# Fitting a Helical Minibinder to Protein NinG

The target was protein NinG, with this sequence: MLSKKKKPAKTSSTANLKKKLDAVFSQYIRLRDMIPNTTVFRCISCGLIKPITQADCGHYVNRQHMATRYSEINCNAQCRSCNRFDEGNIQGYRRGLVRKYGEKQILILEAMKYETRKYTAFEYEALIAHYKREVNRILKERNLTIKCLTE

The starting binder, 67 residues long, had this sequence: MKISSEEKKIYKEARKAFKEYRKRTKKEYNDAKKKFKHFGPAARKLYKTIFFVIQHFKFQSLLASFQ

Modelled complex:
Amino acid sequence: MLSKKKKPAKTSSTANLKKKLDAVFSQYIRLRDMIPNTTVFRCISCGLIKPITQADCGHYVNRQHMATRYSEINCNAQCRSCNRFDEGNIQGYRRGLVRKYGEKQILILEAMKYETRKYTAFEYEALIAHYKREVNRILKERNLTIKCLTE
Amino acid sequence: MKISSEEKKIYKEARKAFKEYRKRTKKEYNDAKKKFKHFGPAARKLYKTIFFVIQHFKFQSLLASFQ
């Protein structure tokens, strides 16, 4: 089941909400990319099948770029080995994305990173609620608990 | 990364579309907010949340549908 929910204080910073969204978005991406009826995934970069417990939420356009940080195209399950080798795996990531979405879509994604995006507390809260619902839906559909993602 | 003249055109068109989309949706959001300010707090929050989520995913969908 989902981890304990945090209630934001009236004056809580967006930094706390960003951390919360990062966590639940990562859960969503890893569950989305887990192969149905299994507990394994195919790494977007190297193409190897690995246990879901070795999956990170990998960002093709770096996560510092807020315009793409929560893009469901930009974020895919990626094994820890590939996630640590930036130069050796960015090309593999792009090839994986082009296979999945086509070249034109990836060019558009790359252009998107130049957009400025600042999320308000309201926007963070809306996305947190949305992805919590999506995580719960996937867990229910597959008869899993959130513990399937832990090491 | 090496890019062709056709790829440069795609980048330029995409950036223009992002700017126009952001400008239009900001106006639409502000207009919608004015229309709902007379509703109770729960109804206003629900409308704002639904509108934001729709705009967030419309933006992603719009990009996916470009050809």
């Amino acid at each position: 089941m989902l981890s304990k929910k945090k209630k934001p204080a009236k004056t809580s910073s967006t930094a706390n909400l960003k951390k919360k969204l990062d966590a639940v978005f990562s859960q969503y991406i890893r569950l989305r990319d887990m192969i149905p009826n299994t507990t394994v995934f195919r790494c977007i970069s190297c193409g190897l099948i690995k246990p879901i417990t070795q999956a990170d939420c990998g960002h093709y356009v770096n996560r510092q770029h807020m315009a793409t940080r929560y893009s469901e195209i930009n974020c895919n399950a990626q094994c820890r080995s590939c996630n640590r080798f930036d130069e050796g795996n960015i090309q593999g990531y792009r090839r994986g994305l082009v296979r999945k979405y086509g070249e034109k879509q990836i060019l558009i994604l790359e252009a998107m990173k130049y957009e400025t995006r600042k999320y308000t507390a309201f926007e963070y809260e809306a996305l947190i609620a949305h992805y919590k619902r999506e995580v719960n839906r996937i867990l229910k559909e597959r008869n899993l608990t959130i513990k399937c993602l832990t090491e | 990364m090496k890019i062709s003249s056709e790829e440069k055109k795609i980048y330029k068109e995409a950036r223009k579309a992002f700017k126009e989309y952001r400008k239009r949706t900001k106006k639409e959001y502000n207009d919608a907010k004015k229309k709902f300010k007379h509703f109770g707090p729960a109804a206003r929050k629900l409308y704002k949340t639904i509108f934001f989520v729709i705009q967030h995913f419309k933006f992603q969908s719009l990009l996916a549908s470009f050809q």

The site lay mainly along two helical stretches of the target, Glu103 to Tyr114 and Phe122 to Arg133. It also took in the loop between them and a neighboring segment around Tyr70.

All structures and effects on binding described here were computational predictions, not measurements. Each variant was compared with the parent sequence, meaning the best binder up to that point, and its mutations were carried forward only if it became the new parent.

## The binding face of the two helices

The first variant combined Y11W, F52A, H56N and L63M. The starting binder could not be placed reliably on the target, so the original residues had no assignable contacts. Predicted affinity went down. The variant had no dependable placement either, leaving the decline unexplained.

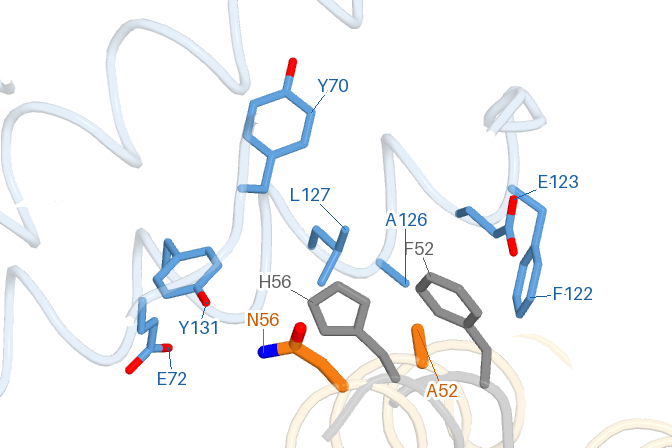
F52A and H56N are shown with target residues including Tyr70, Phe122 and Leu127, with old side chains in gray, new ones in orange and the target's in blue. Here and below, any dashes link polar atoms that lie close in one sampled model; some don't hold up in repeat predictions, and the text doesn't count them.

R15I, F52K and H56M were made in the same unplaced parent. This variant was predicted to lose affinity. Its position on the target also remained uncertain, so there were no contacts to interpret.

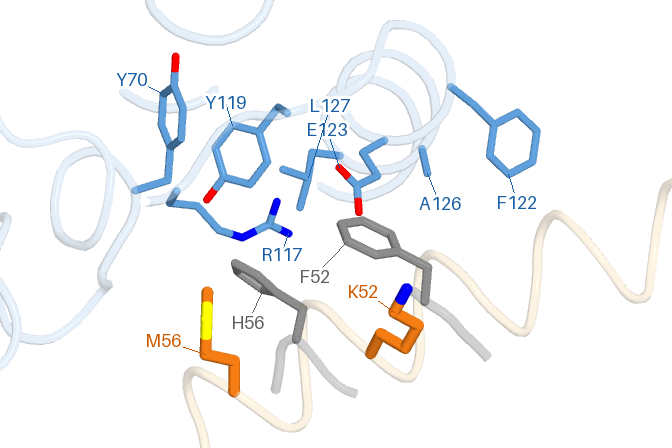
F52K and H56M are shown with the target's Tyr70, Tyr119, Glu123 and Leu127.

Y11Q, T49S and H56F were likewise made in the starting sequence. As a result, computed affinity increased, and the variant became the parent. The binder now had a defined position. On helix 1, Gln11 hydrogen-bonded to the backbone of target Leu107 and touched that residue and Ala111. On helix 2, Ser49 met target Phe122, and Phe56 met target Leu127. A foothold on each helix may have settled the binder, although no single mutation could be credited.

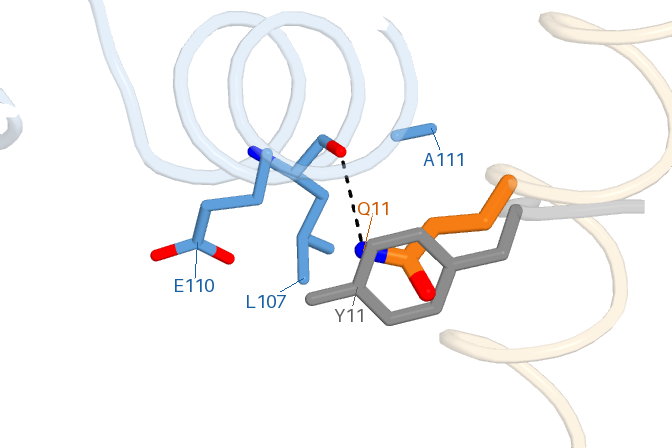
Y11Q is shown with the target's Leu107, Glu110 and Ala111.

## Polar and charged edges

F57H and F66V replaced phenylalanines that lay against target His130 and Ile108, respectively. The prediction was a probable improvement, and both were kept. His57 added a hydrogen bond to target His130, while Val66 preserved the Ile108 contact and a backbone hydrogen bond to target Lys104. Binder Phe56 also reached target Tyr131. Either new interaction could have helped.

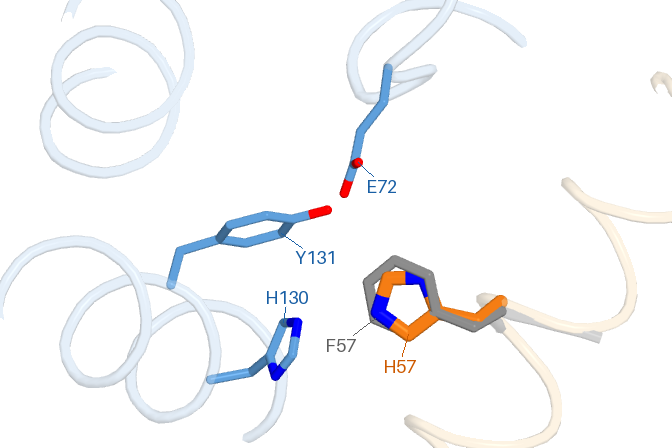
F57H is shown with the target's Glu72, His130 and Tyr131.

I10L and R22Q came next. Ile10 had touched target Lys104 and Leu107, and Arg22 had formed a salt bridge with target Glu115 while lying near the like-charged Arg117. The pair was flagged for lower predicted affinity. Leu10 additionally reached target Ile108, but Gln22 made no lasting contact. Losing the arginine was a plausible cost, even though binder Arg15 and Lys45 formed new salt bridges.

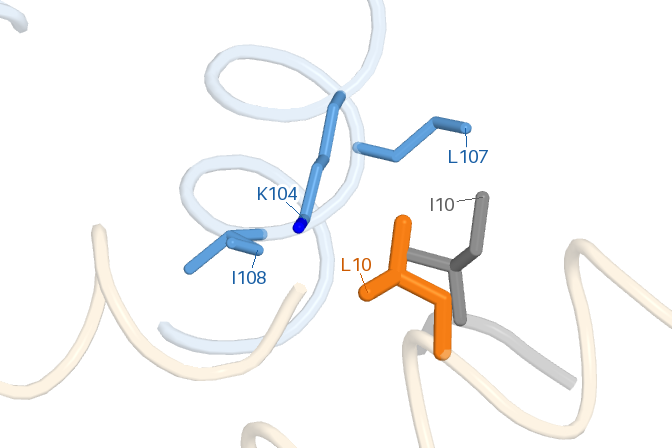
I10L is shown with the target's Lys104, Leu107 and Ile108.

Another variant combined K19R, K48L, K58E and A64S. Lys19 and Lys58 had no stable partners, Lys48 rested on target Phe122, and the Ala64 backbone hydrogen-bonded to target Gln105. The variant gained modelled affinity and became the parent. Binder Arg19 and Arg15 both formed salt bridges with target Glu115, and Leu48 offered Phe122 an uncharged, hydrophobic surface. Glu58 stayed clear of the target and Ser64 only grazed it, so the charge pairing and the leucine were the likelier contributors.

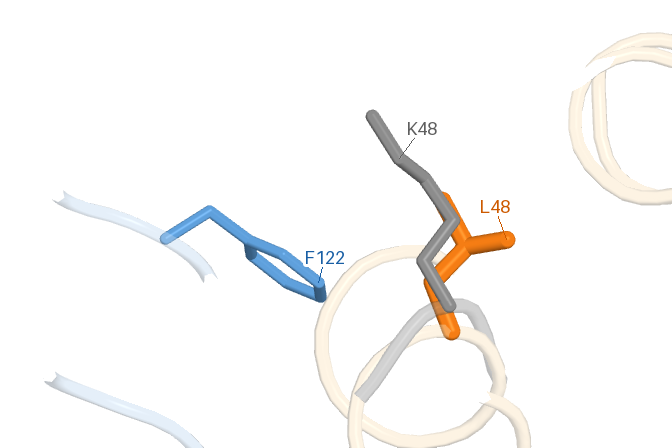
K48L is shown with the target's Phe122.

## Packing around target Leu127 and Ala111

F56H and V66I altered a ring lying against target Tyr70, Tyr119 and Leu127, and a valine beside target Ile108. With these mutations, predicted affinity decreased. Ile66 reproduced the valine's contacts. His56 kept target Leu127 and hydrogen-bonded to Tyr131, but lost the other two tyrosines, suggesting that this pocket preferred the larger, nonpolar ring.

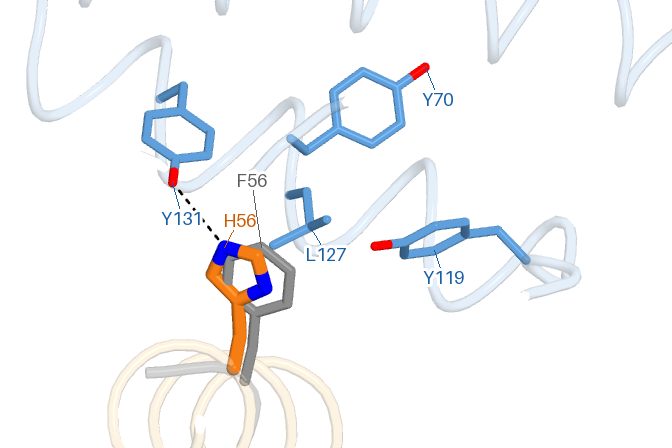
F56H is shown with the target's Tyr70, Tyr119, Leu127 and Tyr131.

R15H and F52Y were tested together. Arg15 had touched target Ala111 and paired with Glu115, while Phe52 covered target Glu123, Ala126 and Leu127. The computed verdict was a probable impairment. Tyr52 added a hydrogen bond to target Arg117, and His15 made one to Glu115, but the salt bridges from binder positions 15 and 19 disappeared. The new hydrogen bonds apparently did not repay the lost charge pairing.

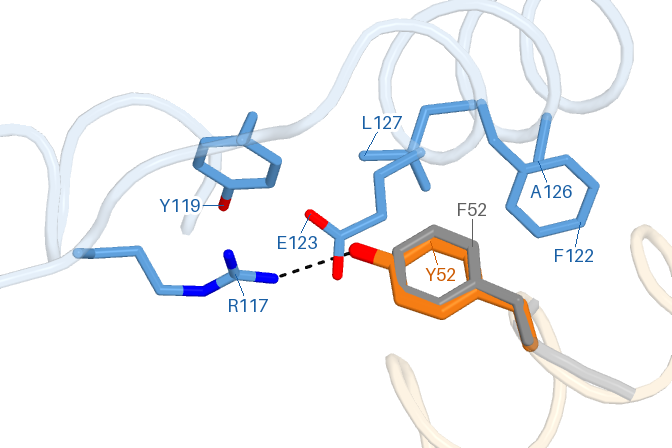
F52Y is shown with the target's Arg117, Glu123, Ala126 and Leu127.

A14V and S49P replaced small residues that touched target Ile108 and Phe122, respectively. The affinity prediction moved down. Val14 extended to target Ala111 and Met112, and Pro49 to Ala126, but binder Gln11 lost its hold on target Leu107. The valine may have crowded that region, or the proline, which lacks a backbone amide hydrogen, may have strained helix 2.

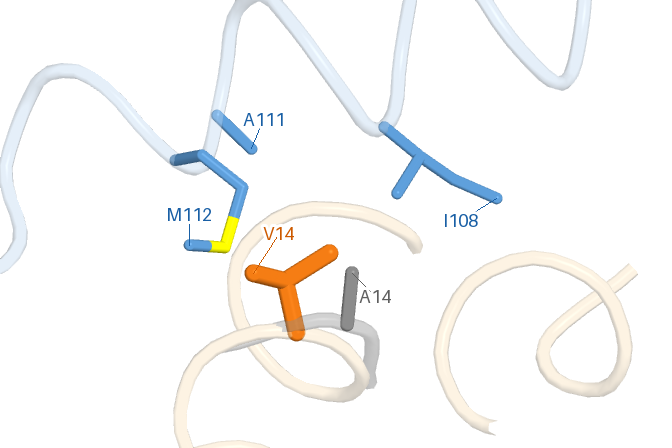
A14V is shown with the target's Ile108, Ala111 and Met112.

E7Y, R15Y and F52W introduced three large aromatic side chains. Glu7 had touched target Leu107 near the like-charged Glu103, Arg15 had paired with target Glu115, and Phe52 had covered the patch around target Ala126. The variant lost predicted affinity. Trp52 spread onto target Tyr119 and Phe122 and hydrogen-bonded to Glu123. However, Tyr15 did not engage target Glu115, and binder Gln11 parted from target Leu107. These losses probably outweighed the broader packing.

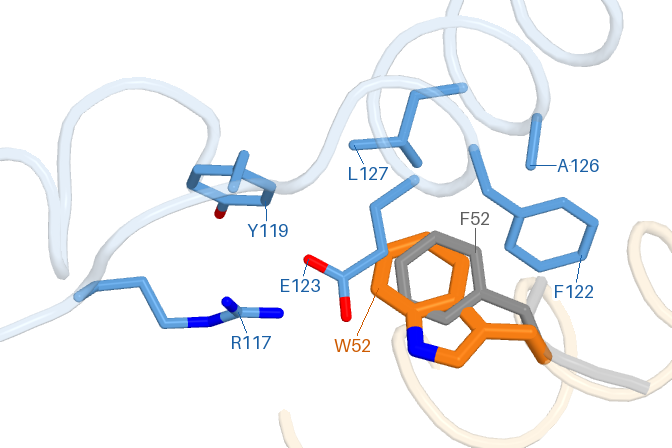
F52W is shown with the target's Tyr119, Phe122, Glu123 and Leu127.

## Around target Phe122 and Leu107

Q11M and L48R replaced the glutamine bonded to the backbone of target Leu107 and the leucine on target Phe122. As a result, expected affinity fell sharply. Met11 lay against target Glu110 and Ala111, but its side chain could not donate the hydrogen bond. Arg48 still touched Phe122, returning a charge to that hydrophobic contact. Either change could have been costly.

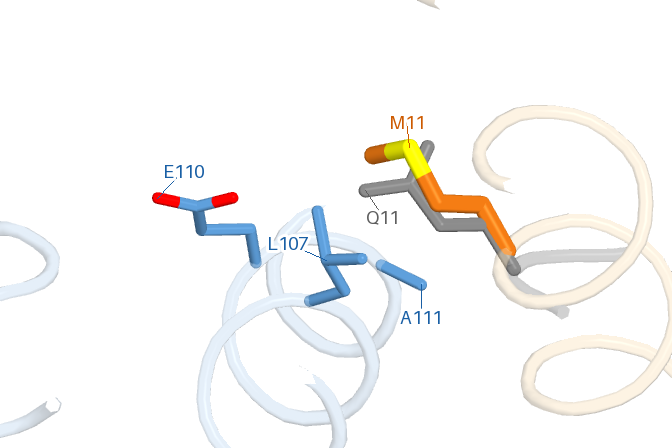
Q11M is shown with the target's Leu107, Glu110 and Ala111.

M1Q and Y29F changed a terminal methionine with no regular partner and a tyrosine resting on target Phe122. Modelling indicated a probable improvement, and this variant became the parent. Gln1 brushed target Arg94, Phe29 stayed on Phe122, and binder Phe59 regained a contact with target Met112. Removing the hydroxyl may have suited the nonpolar surroundings, but the contacts offered little explanation.

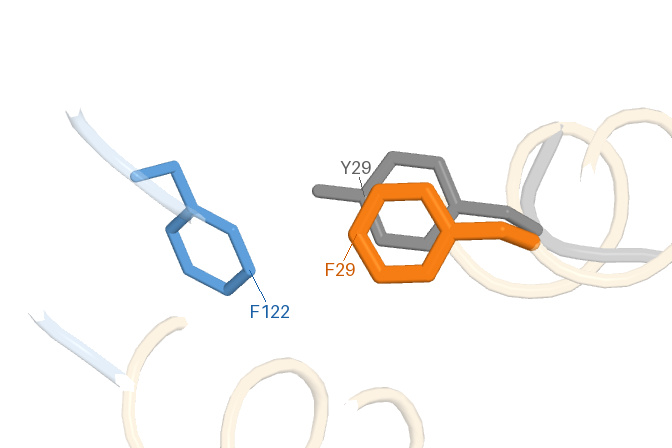
Y29F is shown with the target's Phe122.

The next variant carried I10L, F18Y, F36L and F52V. Ile10 had touched target Lys104, Phe18 had met target Met112 and Glu115, and Phe52 had covered the patch around target Ala126. Phe36 had no persistent contact. Predicted affinity went up, and all four were carried forward.

Tyr18 added a hydrogen bond to the backbone of target Thr116, and Leu10 reached target Ile108. The smaller Val52 kept its predecessor's partners and added target Phe122. A closer fit may have offset the loss of the binder's Lys45 salt bridge and His57 hydrogen bond. Because I10L had also appeared in a poorer variant, its own contribution was unclear.

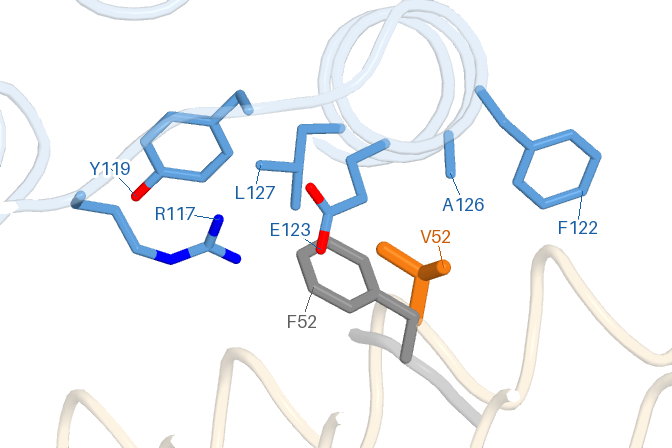
F52V is shown with the target's Phe122, Glu123, Ala126 and Leu127.

L10E, Q11G, L63D and Q67V all faced the same target helix. Leu10 had touched its Lys104 and Ile108, Gln11 had bonded to its Leu107, Leu63 had covered its Met112, and Gln67 had grazed its Lys104. This variant lost computed affinity. Glu10 kept only target Lys104, Gly11 and Asp63 made glancing contacts, and Val67 had no stable partner. Placing acids on a hydrophobic surface and removing the glutamine side chain were both plausible causes.

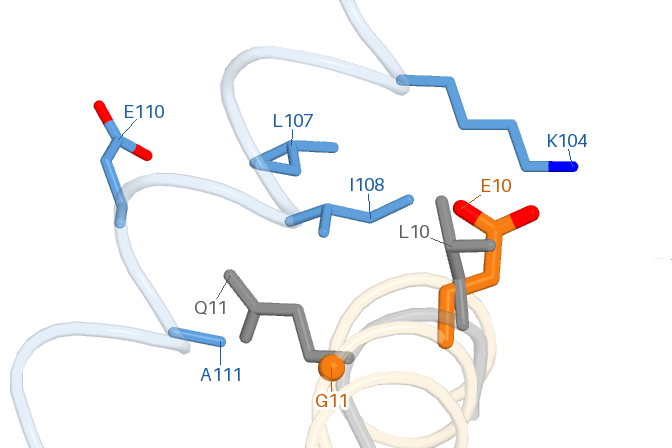
L10E and Q11G are shown with the target's Lys104, Leu107, Ile108 and Ala111.

## Along the target helix from Phe122 to His130

L48H and V53W replaced aliphatic residues that met target Phe122 and His130, respectively. In consequence, modelled affinity dropped steeply. The binder shifted on the target, with His48 lying across target Phe122, Glu125 and Ala126 and Trp53 finding no lasting partner. The tryptophan may have been too bulky for the original arrangement, although its effect was not isolated.

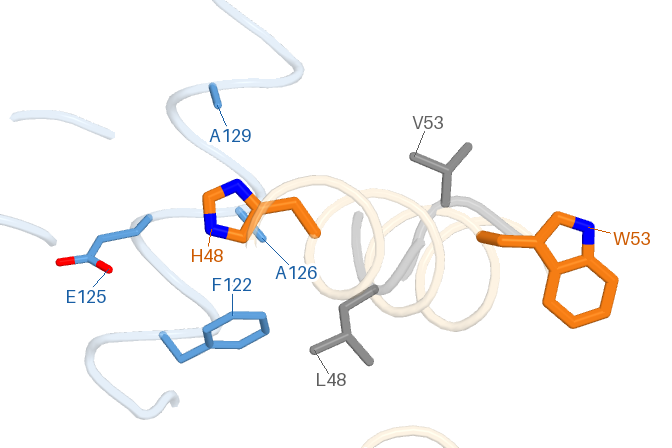
L48H and V53W are shown with the target's Phe122, Glu125, Ala126 and Ala129, with the parent binder superimposed on the variant's pose.

E6K and K45H changed a glutamate without a regular target contact and a lysine leaning on target Phe122. The prediction was a probable wash, so the parent was retained. Lys6 remained unengaged and His45 still touched Phe122, consistent with a largely unchanged interface.

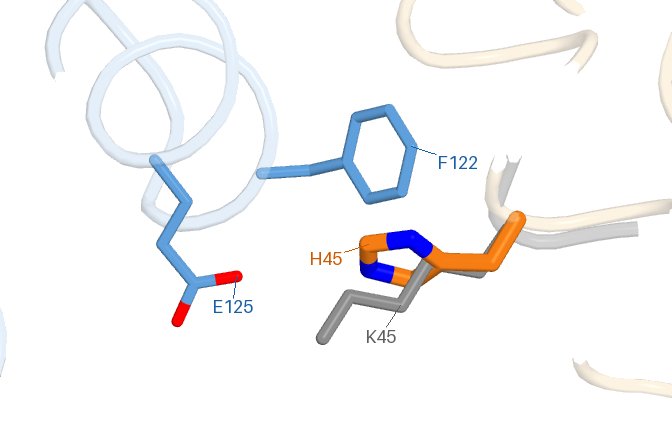
K45H is shown with the target's Phe122 and Glu125.

E7K and V53P replaced the glutamate near target Glu103 and Leu107 and the valine on target His130. The pair was flagged for a large fall in predicted affinity. Lys7 removed the like-charge pairing, and Pro53 touched target Ala126 and His130. Farther along, however, binder Phe59 left target Ser71, and binder Gln60 lost its hydrogen bonds to the backbone of target Tyr70 and Glu72. A proline in mid-helix probably distorted helix 2.

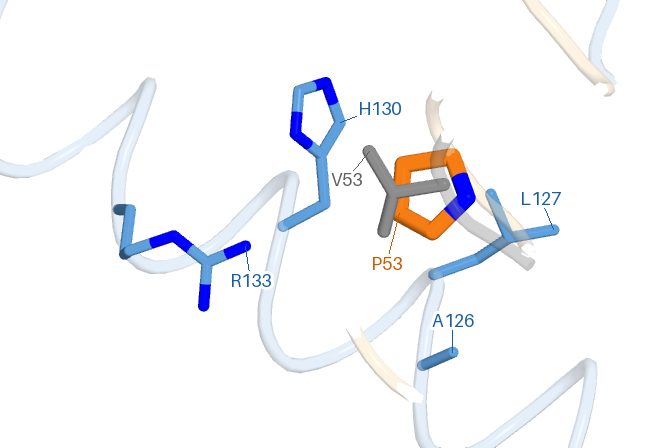
V53P is shown with the target's Ala126, Leu127, His130 and Arg133.

## The interface as a whole

The best design was the variant that introduced I10L, F18Y, F36L and F52V. It also inherited M1Q, Y11Q, K19R, Y29F, K48L, T49S, H56F, F57H, K58E, A64S and F66V. Its interface was modelled with confidence, and it was predicted to bind far better than the starting binder.

Its sequence was: QKISSEEKKLQKEARKAYREYRKRTKKEFNDAKKKLKHFGPAARKLYLSIFVVIQFHEFQSLLSSVQ

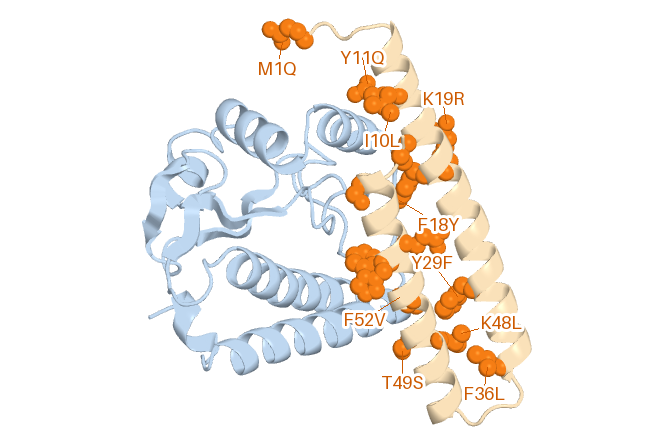
The final complex is shown with the target in pale blue, the binder in pale orange and side chains that differ from the start as orange spheres.

Because mutations were always tested in groups, the preferences of individual positions remained inferences. On binder helix 1, the predictions favored Gln11 and Tyr18 as hydrogen-bond partners for the target backbone, Arg15 and Arg19 paired with target Glu115, and Arg22 retained nearby. Nonpolar Leu10 and small Ala14 covered target Ile108, while Phe29 met target Phe122.

On binder helix 2, they favored aliphatic Leu48 against target Phe122, compact valines at 52 and 53, and aromatic Phe56 among target Leu127 and the surrounding tyrosines. Binder Gln60 supplied hydrogen bonds to the backbone of target Tyr70 and Glu72, and hydrophobic Leu63 covered target Met112.

The predictions disfavored variants with proline in helix 2, added bulk at binder positions 14, 52 or 53, polar or charged residues at 48 or 56, acids at 10 and 63, or the loss of Gln11 or Arg15. Overall, they favored closely fitting hydrophobic side chains that left the hydrogen bonds to the target backbone and the salt bridges to its Glu115 intact.